Side-chain changes in a minibinder against a bacterial cupin type-2 domain-containing protein

Target sequence: MFKDDIKKLAKENDNFRKVLHTGEYSQVVLMSLLPGEEIGEEIHPQTDQILVFVDGEGEAVINGVSEKFEEHDSVFVPAGTKHNFINTGDEDLKLFTVYAPAHHPDGTIHKTKEDAEKAENEMELAQKSADDSLENM

Starting binder, 89 residues: SEEEIEREKKINDIALVQRAISMAEDGLEQAKNRDNEYKIAKLKAQKAKLEQLLKKMELVFGEKDYEKFKGFFKEAMEAVKELVKIIEQ

Folding the sequences together gives this model.
């Protein structure tokens, strides 16, 4: 059903985040980070995440413990684990990642990190505002 | 004054619904990237519902009877919760 050269697609991707394929139990996402950018500290309570770095180098911060990574490394982040990934290199960091189960809406494309943060903030605010408004009515 | 506080709340409530309509437009763009006709149809329906509720809220904005405005806003917030569910699918 889905077949592609994901490594090549990740290398060619210039979007901060692009959902490539969403299955019933997993999701493949491409990412590209500018030098000095980071994905951002996150915890996925019910989703495992596998990151495969295809170009560049950086630092993984897992439960506050830092480890360096480079091209061809893979990192497994179990559900509930605090994590971040930082591009410490001089070139764009290219990777693909698998969420199990899916984490992002299908068809998501965030050209920049700013776009990604804005979209996430909008969704969070909308949900909270609706919940608060309905509870206080 | 109590009237000024109520007016500011109505303005903020309208802004929330306007932002939700913008979210629906962004969701439509994402759904079109996948040619997901079912999701596109659901998002169009939610956007239209929010736009209709916004018009109703605006029509009763100046009325002393706050209950109509509050009712339309409550319906709009229920539609926002559904919109978020649709976008996340």
């Amino acid at each position: 059903m889905f077949k592609d050269d994901i490594k090549k697609l990740a290398k060619e991707n210039d979007n901060f985040r692009k959902v490539l394929h969403t299955g019933e139990y997993s999701q493949v996402v491409l990412m590209s980070l500018l030098p000095g950018e980071e994905i951002g500290e996150e915890i996925h309570p019910q989703t495992d995440q596998i990151l495969v770095f295809v170009d560049g180098e950086g630092e993984a911060v897992i439960n506050g413990v830092s480890e360096k990574f480079e091209e061809h490394d893979s990192v497994f982040v179990p559900a509930g684990t605090k994590h971040n990934f930082i591009n410490t290199g001089d070139e764009d960091l290219k990777l693909f990642t698998v969420y199990a189960p899916a984490h992002h809406p299908d068809g998501t494309i965030h050209k920049t990190k700013e776009d990604a943060e804005k979209a996430e903030n909008e969704m969070e605010l909308a949900q909270k505002s609706a919940d608060d408004s309905l509870e206080n009515m | 004054s109590e009237e000024e506080i109520e007016r500011e709340k109505k303005i903020n409530d309208i802004a929330l619904v306007q932002r939700a309509i913008s979210m629906a437009e962004d969701g439509l763009e994402q759904a079109k990237n996948r040619d997901n006709e079912y999701k596109i149809a659901k998002l169009k329906a939610q956007k239209a519902k929010l736009e209709q509720l916004l018009k109703k809220m605006e029509l009763v904005f100046g009325e002393k009877d706050y209950e109509k405005f509050k009712g339309f806003f409550k319906e709009a917030m229920e539609a926002v919760k559904e919109l978020v569910k649709i976008i996340e699918q």

The site on this cupin protein is a helical stretch from E120 to L134, with M137 just beyond it and a loop from H104 to I109. The helical stretch offers nonpolar surface at M123, A126, A130 and L134, bordered by acidic residues. Helix 3 of the starting binder lies along it, while helix 1 touches both the stretch and the loop. All structures and effects come from computation, not experiment. Each candidate is built on the best design so far and compared with it.

1. V84→D changes a valine in binder helix 3 that rests against target M123. The thing to know about V84→D is that it is predicted to weaken the interaction greatly. The variant cannot be placed reliably on the target, so its contacts are unknown. A likely cause is the cost of stripping water from a carboxylate to seat it beside methionine. The starting design stays.

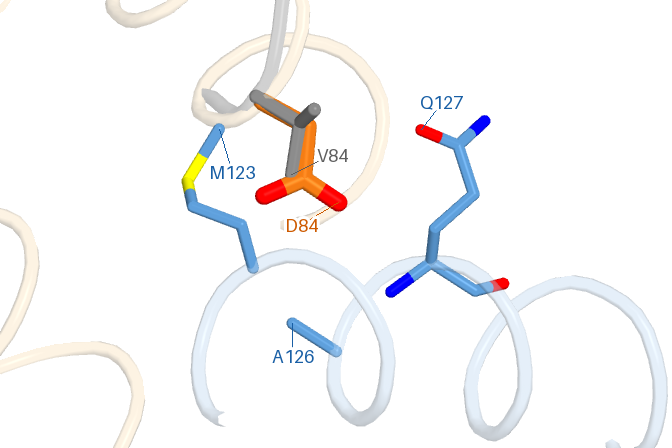
V84→D laid onto the earlier design's pose, with the old side chain gray, the new one orange, and target M123, A126 and Q127 blue. Throughout, dashed lines are the polar contacts of just the one model drawn; only those that persist from model to model count as bonds in the text.

2. E78→Y replaces a helix 3 glutamate lying against target L134. In this model, the change appears to leave the binder better at binding the target. Y78 meets the same leucine, and an aromatic ring is probably a better partner for it than a charged group. Y78 is carried forward.

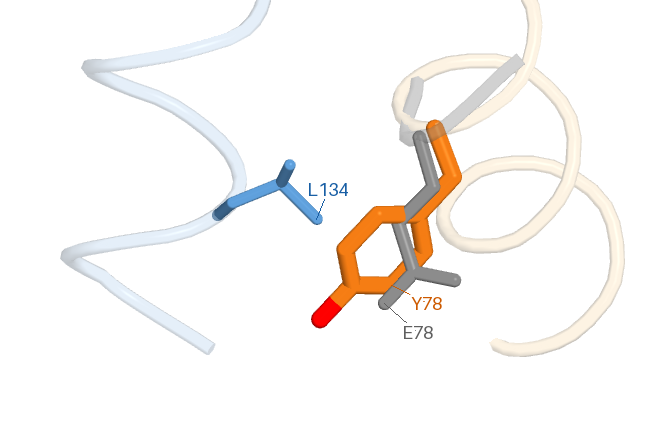
E78→Y beside target L134.

3. N33→I and K70→N come together. Binder N33, in helix 1, hydrogen-bonds to the backbone of target G107, and K70, in helix 3, touches target M137. Against the best design so far, the pair likely loses on binding by a wide margin. No dependable bound arrangement emerges. Isoleucine has no side-chain group for hydrogen bonding and asparagine lacks lysine's reach, so either change could be responsible. Neither is kept.

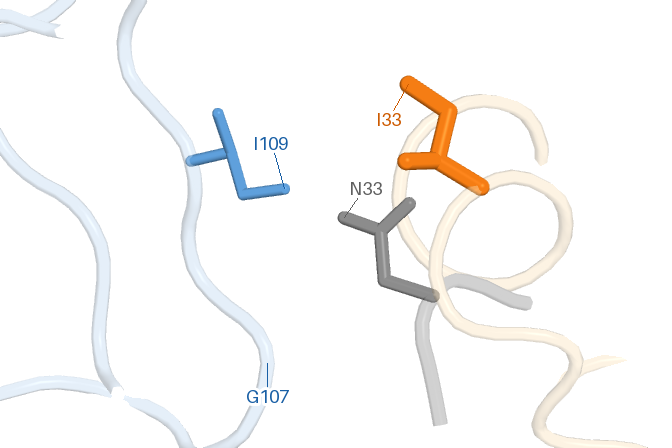
N33→I with target G107 and I109.

4. R34→A is paired with E88→R. In helix 1, R34 lies against target D106 and G107, forms a salt bridge with D106 and hydrogen-bonds to the backbone of target V19 and L20. In helix 3, E88 touches target M123. In this variant, the binder's predicted hold on the target is much stronger. A34 still touches D106, while R88 keeps the M123 contact and adds a salt bridge to target E120. Binder N36 now hydrogen-bonds to D106, and binder K39 and the backbone of Q89 bond to its backbone. Binder M23, N33 and V84 lose their contacts with target E122, G107 and M123, respectively. The small alanine may let the loop settle against new partners, and arginine suits an acidic neighborhood, but their contributions cannot be separated. Both are carried forward.

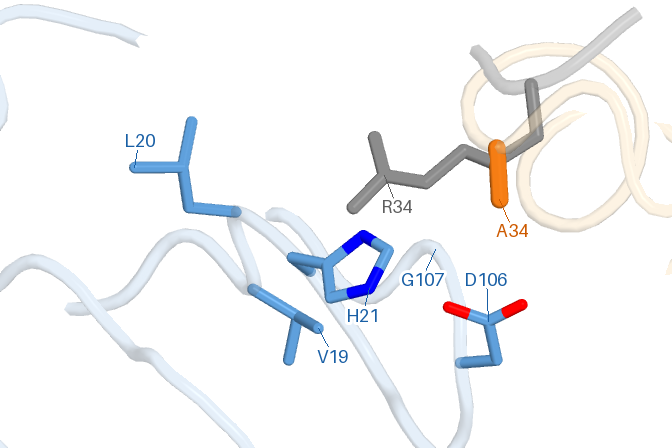
R34→A with target V19, L20, H21, D106 and G107.

5. K74→W replaces a helix 3 lysine that leans on target M137. The main point is that it sharply weakens the modelled interaction. W74 reaches target L134 as well as M137, but binder K70 and F73 both lose M137. The broad, rigid ring may crowd its neighbors away from the methionine. K74 stays.

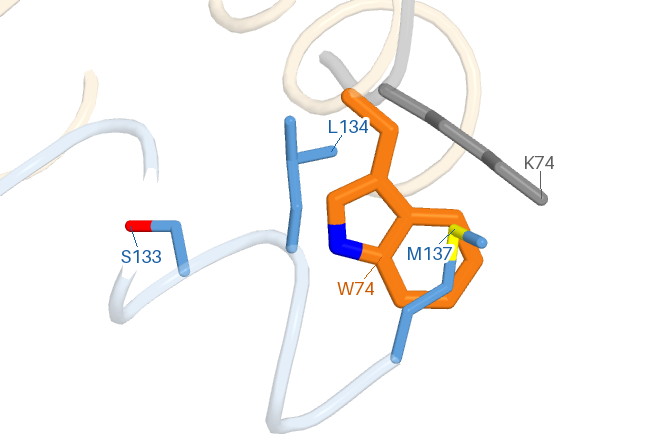
K74→W with target S133, L134 and M137.

6. K81→T shortens a helix 3 lysine that covers target A130 and forms a salt bridge with D131. In this model, the binder appears far worse at binding the target. T81 only grazes target Q127, A130, D131 and L134. Threonine probably has too little reach to fill the space, and it has no charge to pair with the aspartate. K81 stays.

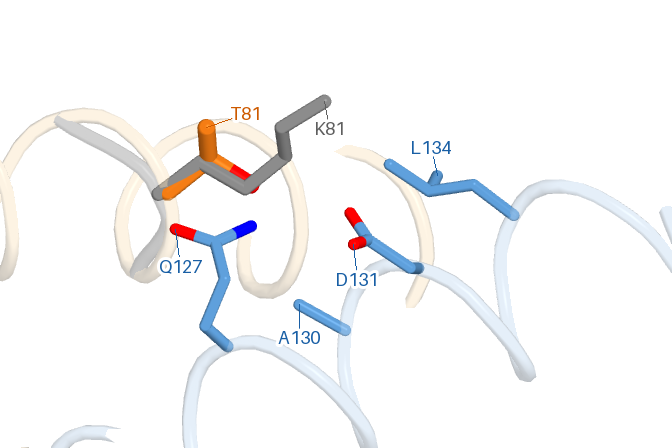
K81→T with target Q127, A130, D131 and L134.

7. Y38→K comes with F73→A. Y38, in helix 2, has no consistent contact with the target, while F73, in helix 3, sits against target S133 and M137. Against the best design so far, this candidate likely wins on binding. K38 also finds no steady partner, and A73 just brushes M137. In helix 1, however, D13 gains a hydrogen bond to S133, and L16 extends its contact to target A126 and A130. Removing the ring may let helix 1 sit closer, although an effect of K38 cannot be excluded. Both changes are carried forward.

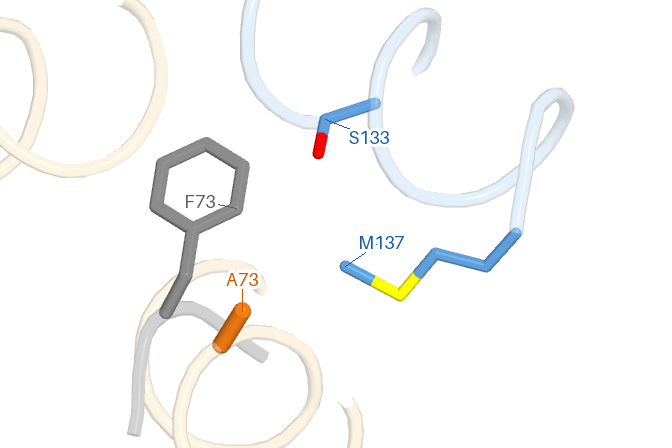
F73→A with target S133 and M137.

8. A34→Y puts a ring where the helix 1 alanine touches target D106. In the A34→Y variant, the binder's computed hold is much weaker. Y34 lies against target G107 instead of D106, which suggests that a large side chain does not fit where the methyl group sits. A34 stays.

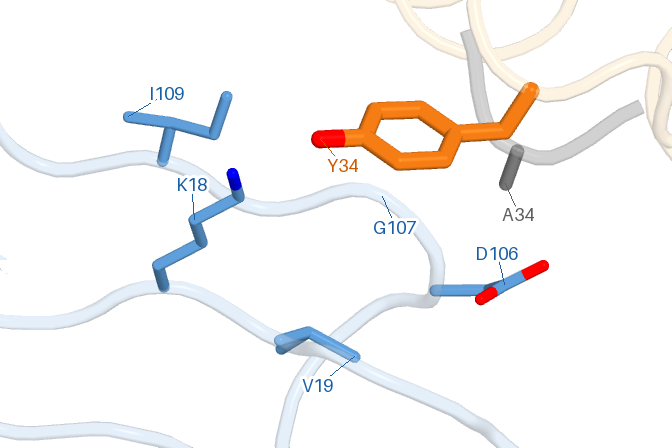
A34→Y with target K18, V19, D106, G107 and I109.

9. A34→L gives the same position beside target D106 a branched aliphatic side chain. The thing to know here is that the interaction is predicted to weaken greatly. L34 touches target D106 and G107, but binder N36 and K39 lose their hydrogen bonds to D106. Binder D26 is no longer near the like-charged target E122, apparently too small a relief to compensate. As with tyrosine, bulk seems to disturb the fit against the loop, and A34 stays.

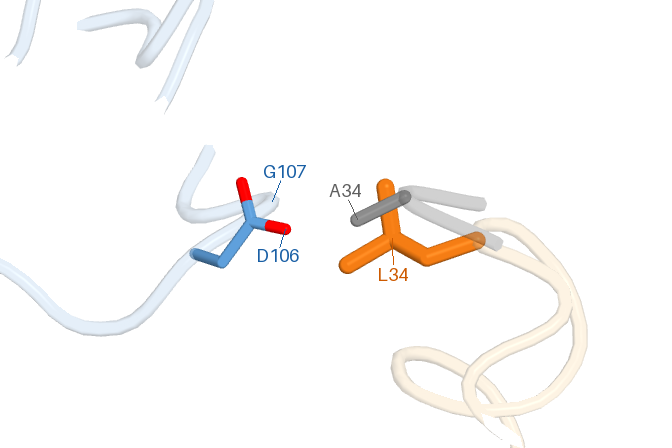
A34→L with target D106 and G107.

10. Q30→M and K74→R alter a helix 1 contact with target G107 and a helix 3 contact with target M137. In this model, they appear to leave the binder about as good at binding as before. M30 adds target T108, R74 adds target L134, and binder K9 gains a hydrogen bond to the backbone of target N136. These added contacts do not explain the tie. Neither change is kept.

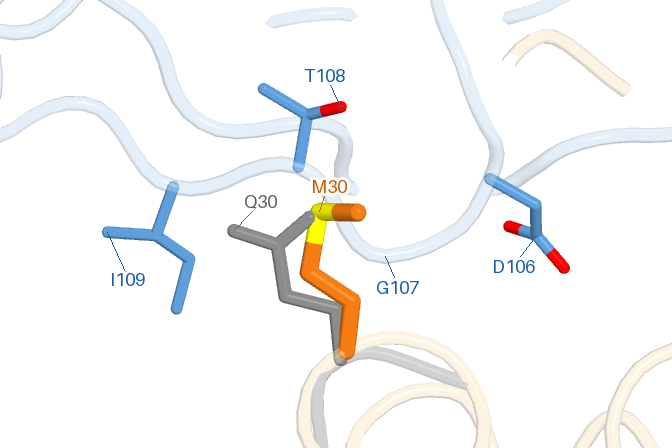
Q30→M with target D106, G107, T108 and I109.

11. L16→E and M77→E make both positions acidic. L16, in helix 1, covers target A126, S129 and A130, and M77, in helix 3, covers A130, S133 and L134. Against the best design so far, the pair likely loses heavily on binding. The model gives no trustworthy placement. Burying negative charges on a largely nonpolar face of an acidic helix is probably costly, though the share of each change is unknown. Both are dropped.

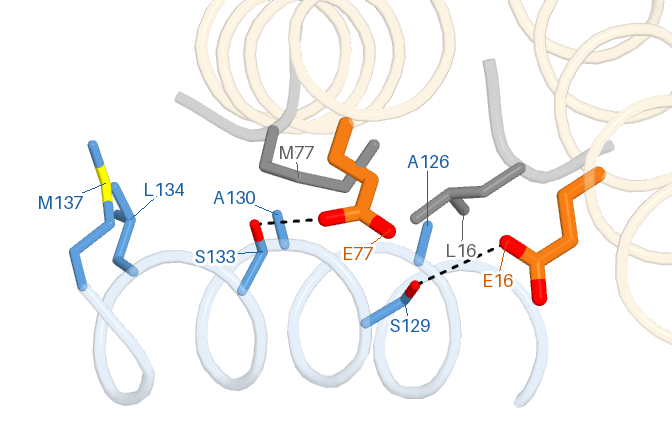
M77→E and L16→E with target A126, S129, A130, S133, L134 and M137.

12. R19→M accompanies M77→S. R19, in helix 1, has no lasting target contact, whereas M77 spans target A130, S133 and L134. In this variant, the binder's hold is expected to be much weaker. M19 meets target E122, L125 and A126, but S77 hardly reaches the methionine's former partners. Binder N33 gains contact with target G107 and K81 with L134, while binder D13 loses its bond to S133 and L16 loses A126 and A130. A gap left at position 77 is a plausible cause, though that change is not tested alone. Neither is kept.

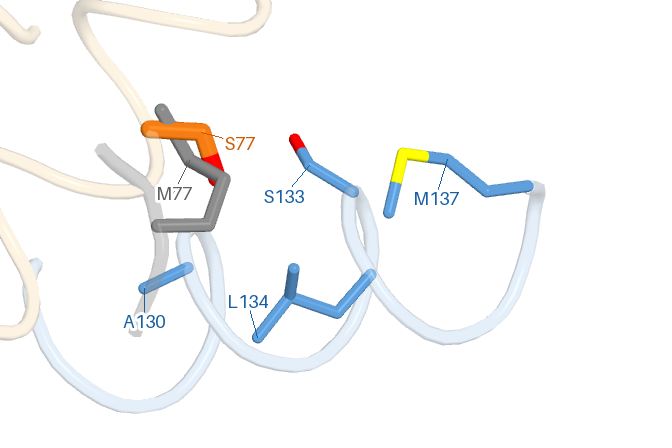
M77→S with target A130, S133, L134 and M137.

13. K39→Y is combined with K81→D. K39, in helix 2, hydrogen-bonds to the backbone of target D106, and K81 lies along target Q127 and A130 while pairing with D131. What matters about this pair is that it greatly weakens the predicted interaction. Y39 only skims target P105 and D106, and D81 puts a negative charge near D131. Binder Q89 loses its backbone bond and L16 loses A126 and A130, although binder N33 and I87 gain contacts with target G107 and M123. Charge repulsion and a looser grip on the loop may both contribute, and K81→T already suggests that losing this lysine is costly. Both lysines stay.

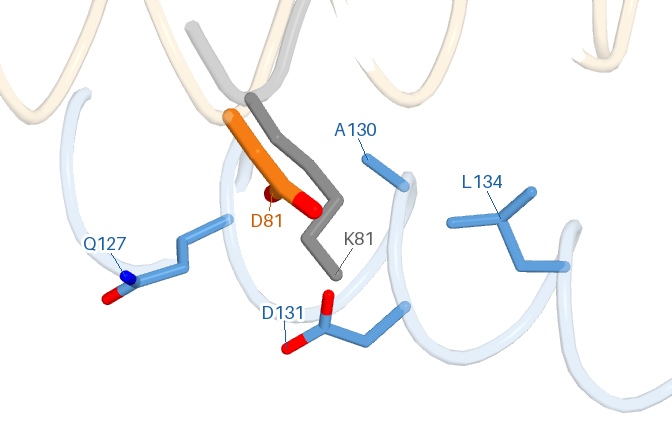
K81→D with target Q127, A130, D131 and L134.

14. L16→Y and M77→E replace the leucine over target A126, S129 and A130 and the methionine over A130, S133 and L134. In this model, the binder comes out far worse at binding. Its position on the target is too uncertain to assign contacts. The glutamate shared with candidate 11 is a natural suspect, but tyrosine may also be too large for position 16. Both are dropped.

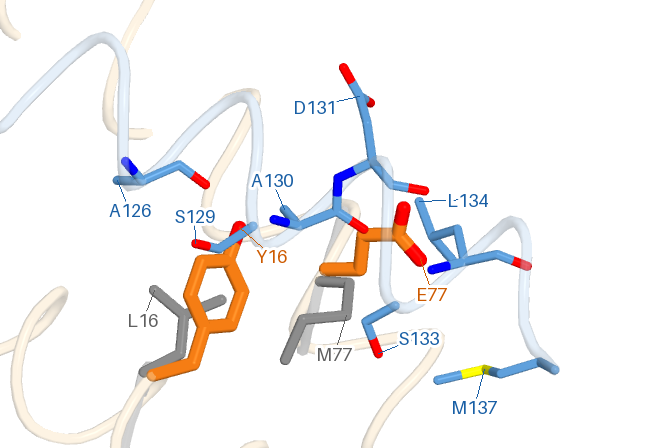
L16→Y and M77→E laid onto the earlier design's pose, with target A126, S129, A130, D131, S133, L134 and M137.

15. K74→I swaps the lysine beside target M137 for a branched nonpolar residue. Against the best design so far, it likely ties on binding. I74 touches target L134 and M137, and binder A73 now rests against M137 too. The charge at position 74 seems dispensable, so tryptophan's trouble probably lies in its size or shape. K74 stays.

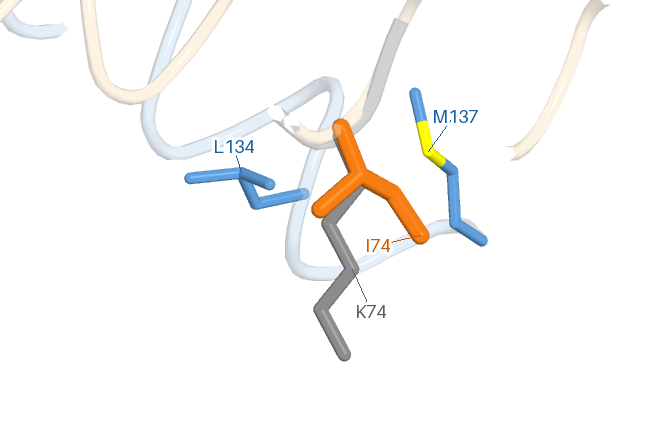
K74→I with target L134 and M137.

16. A73→R lengthens a helix 3 residue that scarcely reaches target M137. In the A73→R variant, the binder's predicted hold is essentially unchanged. R73 lies against M137. A flexible chain may adapt here more easily than the original phenylalanine ring, while adding little of its own. A73 stays.

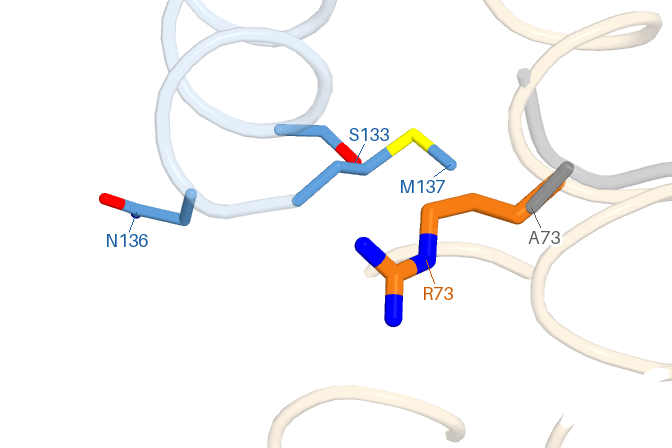
A73→R with target S133, N136 and M137.

The best design overall is candidate 7, which carries R34→A, Y38→K, F73→A, E78→Y and E88→R. It is predicted to bind far better than the start, and its interface is modelled with confidence.

Final sequence: SEEEIEREKKINDIALVQRAISMAEDGLEQAKNADNEKKIAKLKAQKAKLEQLLKKMELVFGEKDYEKFKGFAKEAMYAVKELVKIIRQ

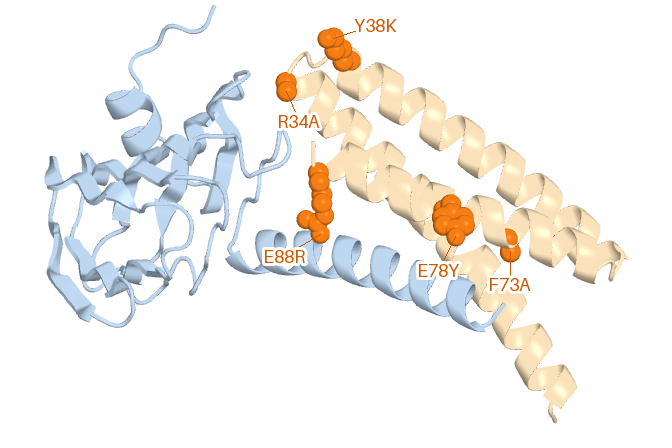
The whole final complex, with the target pale blue, the binder pale orange and the side chains that differ from the start as orange spheres.

Against this target, the predictions favor nonpolar cover along the helical stretch: binder L16, M23, M77 and V80 over target M123, A126, A130 and L134, with tyrosine preferred to glutamate at binder position 78. Along the acidic border they favor long, positive side chains, with K81 reaching target D131 and R88 reaching E120, though R88 is tested only in a pair. At the loop they favor a small residue at binder position 34, with N36, K39 and the backbone of Q89 free to hydrogen-bond to target D106.

Near target M137 the predictions allow more variety: alanine or arginine at binder position 73, and lysine, isoleucine or probably arginine at 74. They argue against tryptophan at 74, bulk at 34, a short or acidic residue at 81 and aspartate at 84. On the evidence of paired changes, they also disfavor a small polar or acidic residue at 77.